A phenylalanine in a loop of the target lay where a helix and a strand of the starting binder came together. The target was a leucine-rich repeat-containing N-terminal plant-type domain-containing protein from Brassicaceae, possibly just one domain, and its partner was a 67-residue minibinder. All structures and effects described here were computed by a predictive model, not measured.

Target sequence: MSSPQLSKLDFSYNDFSGHIFQGLGRCLRLSVLRAGFNNLSGEIPSDIYNLSKLEQLFLPANQLTGKIDNNITRLKKLTSLELYFNHLEGEIPMDIGKLSSLQLHINNLTGLRALAF

Starting binder: MLKRIRVYLFIELEDGEKLKVLVYNELRESSDGIKREVMTRALEEIVKKSGGREVVEARIIKVEEDN

This is the structural model for those sequences.
């Protein structure tokens, strides 16, 4: 597949299952990725962290597992990270504060509770 | 057995053109294979309809299975 010149991709509110399509990391112009309210499983694929222009990652209400990878901090333009209603575990990465404009919507994470103000 | 899968796409291009596209597929049912194939073909169609223009937004509106 050639490198698509795509800025925003939304496939939320469908019945997609299985792992998030790893080829999405090749869509280097992507600023918005929305795939919430599906049945996606597995961990957030590592090639998502190549999307350096990404401003919004919207993945709530899936069956995602694992931890938020510290490589999330590579997404320097990220302003919205929504991961609620999944099965994510562990702590929020220590360096997430480097994403100074980030609005974070995550539940059921030990790290999120540890950030109680 | 073959499944008839309809994928409804919305595509907005850099010149303001907005397309509603129906992608019709006949795919063999497998555990997780058909959904990956649906995404792959949707992305291919988005590239095809773009005609080399930048795609500002693409949405997969819904995916329907015919009997």
């Amino acid at each position: 597949m050639s490198s698509p010149q795509l800025s925003k991709l939304d496939f939320s509110y469908n019945d997609f299952s299985g792992h998030i399509f790893q080829g999405l990391g090749r869509c280097l112009r992507l600023s918005v990725l929305r795939a919430g309210f599906n049945n996606l499983s597995g961990e957030i694929p590592s090639d998502i962290y190549n999307l350096s222009k990404l401003e919004q990652l919207f993945l709530p209400a899936n069956q995602l597992t694992g931890k938020i990878d510290n490589n999330i901090t590579r997404l320097k333009k990220l302003t919205s990270l929504e991961l609620y209603f999944n099965h994510l575990e562990g702590e929020i990465p220590m360096d997430i504060g480097k994403l100074s404009s980030l609005q974070l919507h995550i539940n059921n994470l030990t790290g999120l509770r540890a950030l109680a103000f | 057995m073959l499944k008839r899968i309809r994928v409804y796409l919305f595509i907005e291009l850099e010149d303001g053109e907005k397309l509603k596209v129906l992608v019709y597929n006949e795919l063999r049912e497998s555990s997780d294979g058909i959904k990956r194939e649906v995404m792959t073909r949707a992305l291919e169609e988005i590239v095809k309809k773009s005609g080399g223009r930048e795609v500002v937004e693409a949405r997969i509106i819904k995916v329907e299975e015919d009997n």

The binder's third strand formed backbone hydrogen bonds with target Gln5, Ser7, Lys8 and Asp10. Its first helix rested against that loop phenylalanine, Phe16, and against target Met1, Pro4, Phe11 and Phe21. Each design carried mutations in the binder and was compared with its parent, the best design up to that point.

With asparagine in place of Arg36 and lysine in place of Glu65, predicted binding was stronger. Arg36 had lacked a stable contact, whereas Asn36 hydrogen-bonded to the backbone of target His19 and touched Phe21. Neither residue at position 65 engaged the target, making Asn36 the likelier contributor, although the two were never separated. Both were carried forward.

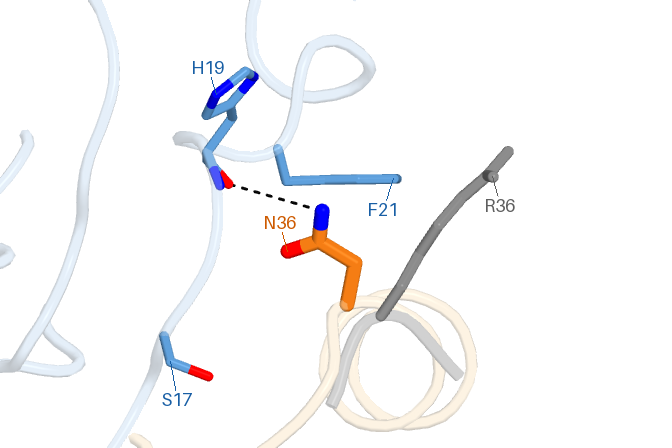
Asparagine (orange) in place of Arg36 (gray), with target Ser17, His19 and Phe21 in blue. Throughout, dashed lines are the polar contacts of just the one model drawn; the text follows the consensus of the predictions, so the two can differ.

Methionine in place of both Gly33 and Leu43 left predicted binding about the same, and the parent stayed. Position 33 lost faint contacts with target Asp15 and Ser17, while position 43 traded target Phe21 for Pro4. A flexible hydrophobic chain seemed acceptable at 43, at least in this pairing.

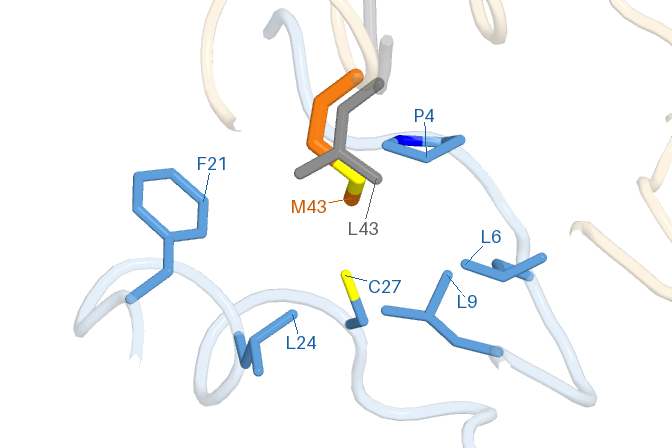
Methionine in place of Leu43, near target Pro4, Leu6 and Phe21.

The design with asparagine in place of Leu43 and valine in place of Ala58 was expected to be a far weaker binder. No reliable binding arrangement emerged. In the parent, Leu43 met target Phe21, and the Ala58 backbone paired with target Lys8 and Asp10. Polarity at the first site or bulk at the second could have been responsible.

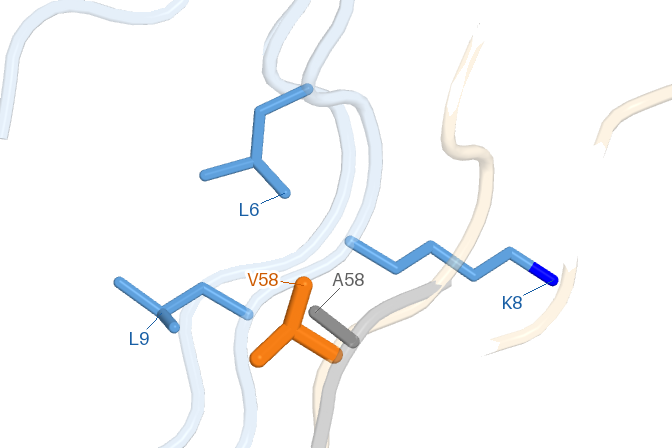
Valine in place of Ala58, beside target Leu6, Lys8 and Leu9.

Aspartate in place of Ala58, alone, was expected to hurt greatly. The binder could not be placed with confidence. Plausibly, a charge near the target's leucines disturbed the strand pairing.

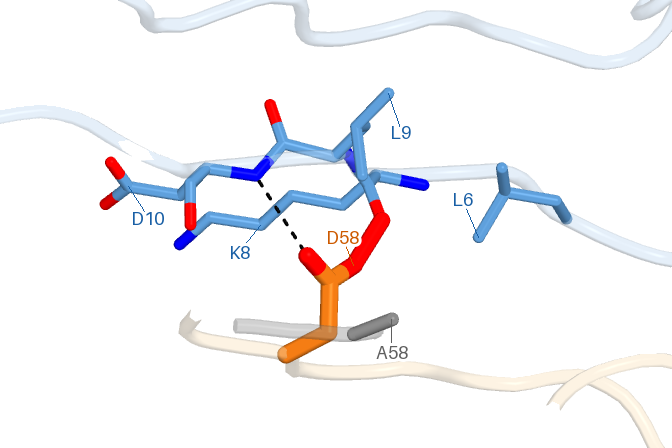
Aspartate in place of Ala58, with target Leu6, Lys8, Leu9 and Asp10.

Isoleucine in place of Glu54, together with aspartate in place of Arg59, made predicted binding much weaker. The resulting complex was uncertain, but the parent suggested two causes. Glu54 had formed a salt bridge with target Arg29, and Arg59 had lain against target Asp10, which another aspartate might repel.

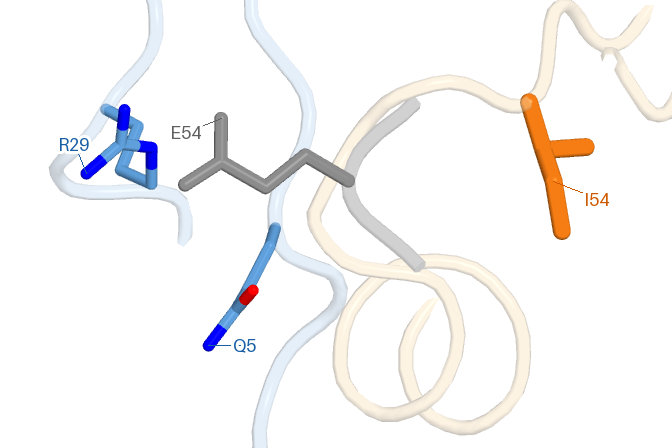
Isoleucine in place of Glu54, overlaid on the parent's pose near target Gln5 and Arg29.

Valine in place of Leu43 was expected to give a much weaker binder. Valine still reached target Phe21, and binder Thr40 joined it, so no lost contact explained the result. A shorter side chain branched at its beta carbon may have filled the space poorly or suited the helix less.

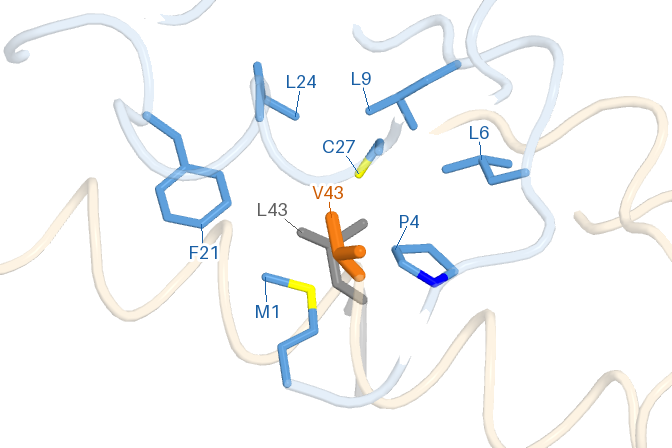
Valine in place of Leu43, among target Pro4, Leu9, Phe21 and Leu24.

With isoleucine in place of Leu43 and aspartate in place of Val56, predicted binding was far weaker. Position 43 kept its contact with target Phe21, and position 56 its backbone bond to target Lys8. Contacts along the helix shifted, with binder Asn36 leaving Phe21, but this design alone could not show which mutation mattered.

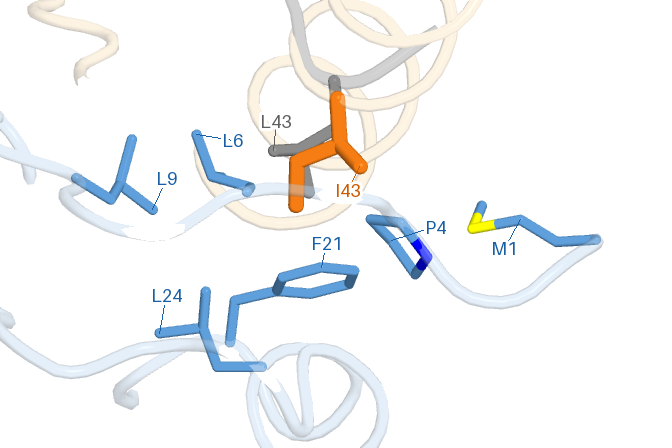
Isoleucine in place of Leu43, with target Pro4, Leu6 and Phe21.

Arginine in place of Ala58 was expected to hurt severely, and the model found no convincing complex. Since either charge had now fared badly within the paired strand, size or polarity seemed more important than the sign of the charge.

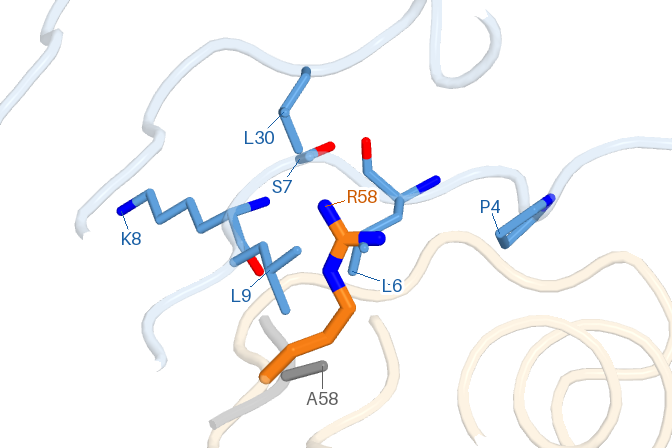
Arginine in place of Ala58, superimposed on the parent's pose beside target Leu6, Leu9 and Leu30.

Proline in place of Leu43 gave far weaker predicted binding, with no dependable geometry to inspect. Proline lacks the amide hydrogen needed for helical hydrogen bonding, so it probably distorted the segment facing target Phe21.

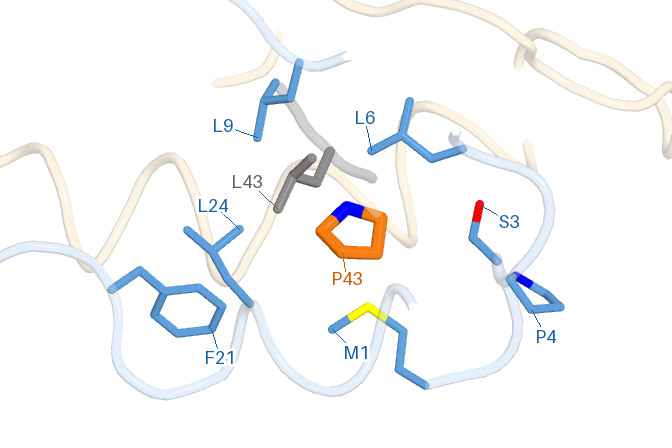
Proline in place of Leu43, near target Pro4, Leu9 and Phe21.

A design with glutamine in place of both Glu54 and Ala58 was expected to be a much weaker binder. Its placement was unresolved. Losing the charge opposite target Arg29, crowding the paired strand, or both could have accounted for this.

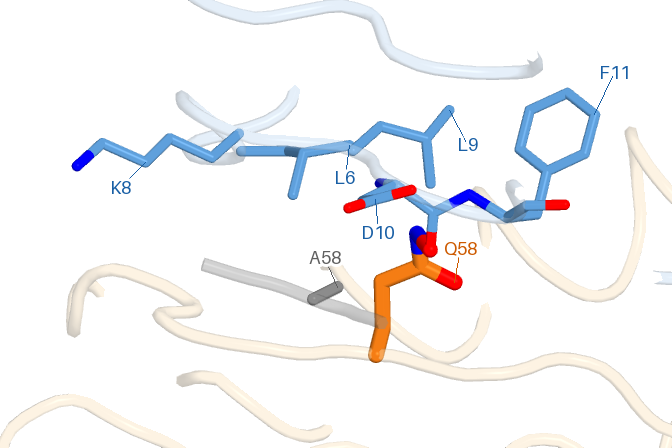
Glutamine in place of Ala58, with target Leu6, Leu9 and Phe11.

Isoleucine in place of Leu43, this time alone, made predicted binding weaker. Contact with target Phe21 persisted, as with valine, again suggesting that beta branching fitted poorly. The loss was smaller than when Asp56 accompanied it, implying that the aspartate had added a cost of its own.

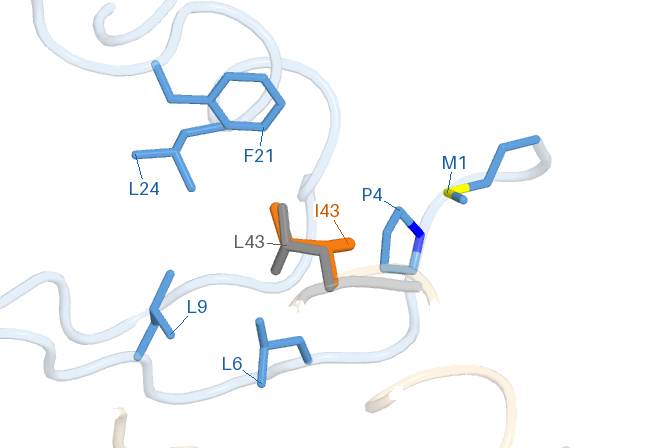
Isoleucine in place of Leu43, among target Leu6, Leu9, Phe21 and Leu24.

Leucine in place of Ile11 was expected to help, and this design became the parent. Neither side chain, on the binder's first strand, had a lasting target contact. Elsewhere, binder Ala58 gained contact with target Leu6 and binder Lys62 bonded to target Asn14, while Ile34 and Arg59 lost their contacts with target Asp15 and Asp10. The benefit was presumably indirect, perhaps through repacking within the binder.

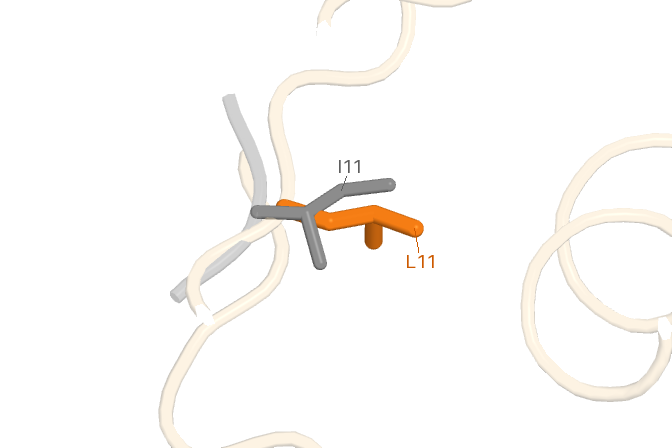
Leucine in place of Ile11, with no target residue near enough to draw.

With tryptophan in place of Val47, predicted binding was much weaker. This helix position kept target Ser2 and Pro4 and added Ser3, but binder Ala58 lost target Leu6. The large ring may have wedged the surfaces apart, despite touching more of the target locally.

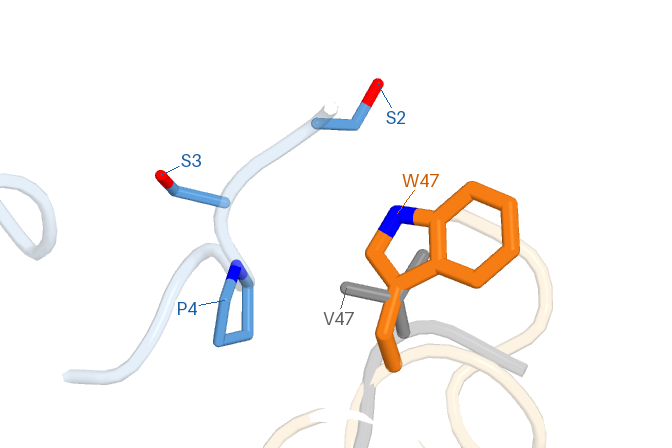
Tryptophan in place of Val47, beside target Ser2, Ser3 and Pro4.

Tyrosine in place of Lys35 was expected to make a stronger binder. The lysine had only grazed target Phe16 and Ser17. Tyrosine reached from the helix to nestle among target Phe11, Phe16, Phe21 and Leu40, and hydrogen-bonded to the Phe21 backbone. An aromatic ring with a polar tip appeared well matched to this hydrophobic cluster, and the mutation was kept.

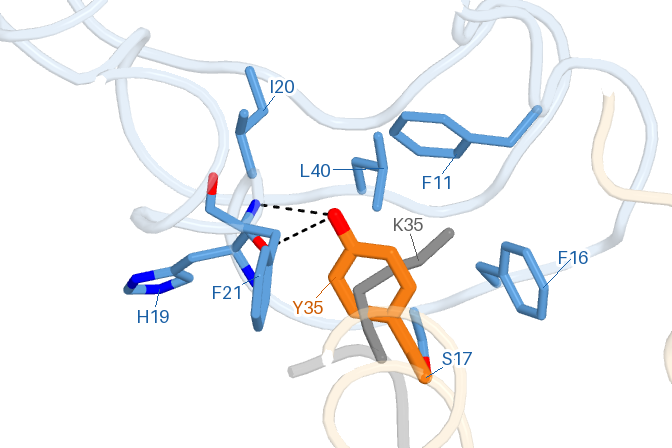
Tyrosine in place of Lys35, with target Phe11, Phe16, Phe21 and Leu40.

Leucine in place of Val56 left predicted binding essentially unchanged and was not adopted. Both residues bonded to target Lys8 through the backbone, which probably explained why a similar side chain made little difference.

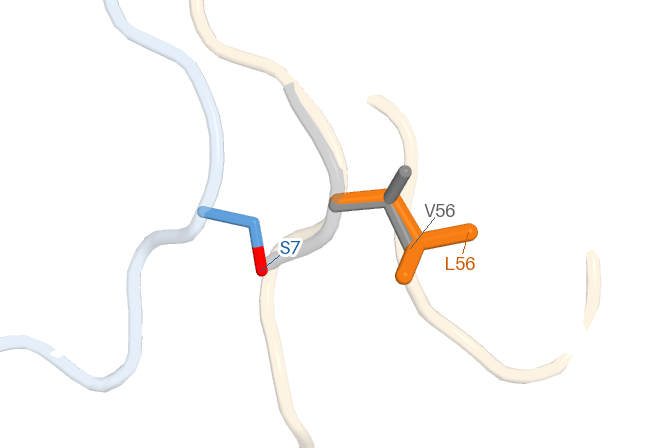
Leucine in place of Val56, near target Ser7.

Alanine in place of Val38 was expected to hurt greatly. Only a marginal contact with target Phe16 disappeared, which hardly explained so large an effect. Valine may have helped position the helix against the rest of the binder.

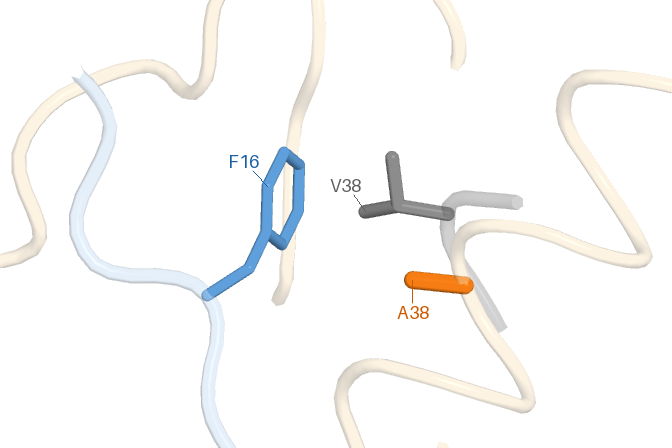
Alanine in place of Val38, beside target Phe16.

With aspartate in place of Glu54, predicted binding was about the same, so the parent was retained. A hydrogen bond to target Ser7 disappeared while the salt bridge to Arg29 survived, suggesting that charge mattered more than length.

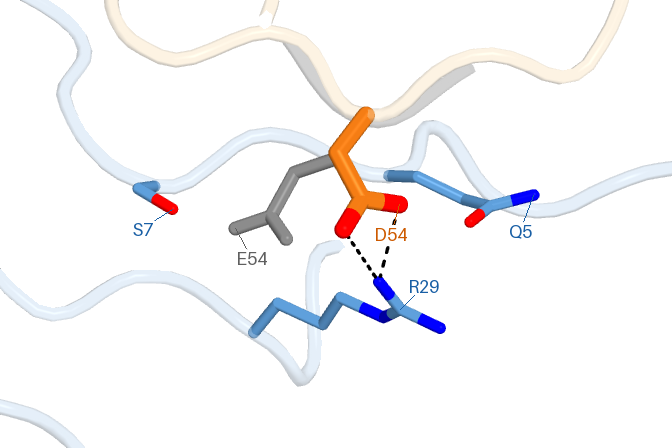
Aspartate in place of Glu54, with target Gln5, Ser7 and Arg29.

Tryptophan in place of Ala58, combined with leucine in place of Ile60, made predicted binding far weaker. The backbone bonds held, and Trp58 reached target Leu9 as well as Leu6, but position 60 kept target Phe11 while losing Phe16. Either crowding at 58 or the altered shape at 60 could have been the cause.

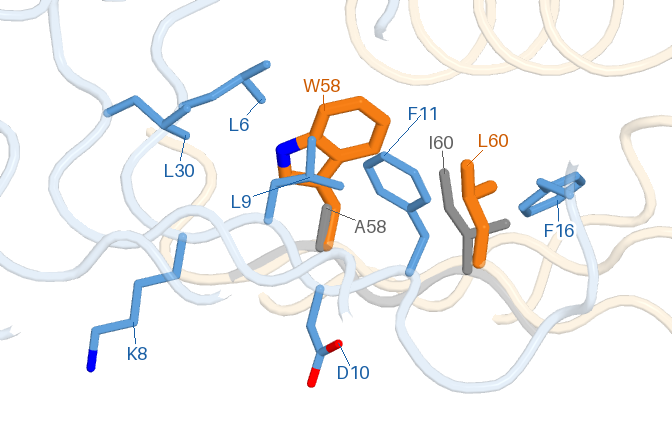
Tryptophan in place of Ala58 and leucine in place of Ile60, near target Leu6, Leu9, Phe11 and Phe16.

The best design overall carried Leu11, Tyr35, Asn36 and Lys65. Its modelled interface was confident, and it was expected to be a far stronger binder than the starting design.

Final binder: MLKRIRVYLFLELEDGEKLKVLVYNELRESSDGIYNEVMTRALEEIVKKSGGREVVEARIIKVEKDN

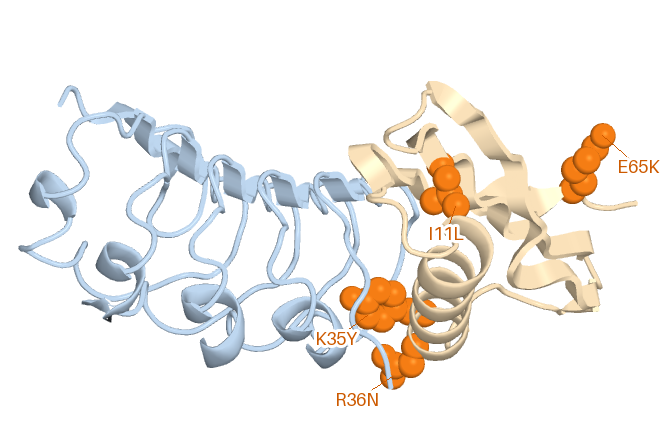
The final complex, with the target pale blue, the binder pale orange and the mutated side chains as orange spheres.

Taken together, the predictions favored a binder that paired a strand with the target's backbone and covered its phenylalanines with a helix. On the binder's strand, Val55, Val56, Ala58 and Ile60 carried the pairing, and Lys62 bonded to target Asn14. The preferred pattern was an acid at 54 facing target Arg29, valine or leucine at 56, a small alanine at 58, and isoleucine at 60 against target Phe11 and Phe16.

On the helix, the predictions favored tyrosine at 35 in the aromatic cluster, alongside the unvaried Met39, with valine at 38 and 47 and leucine or perhaps methionine at 43. Leucine at 11 and the Asn36 and Lys65 pair were also expected to help. The changes to avoid were charge or bulk at 58, beta branching or proline at 43, tryptophan at 47, alanine at 38 and probably aspartate at 56.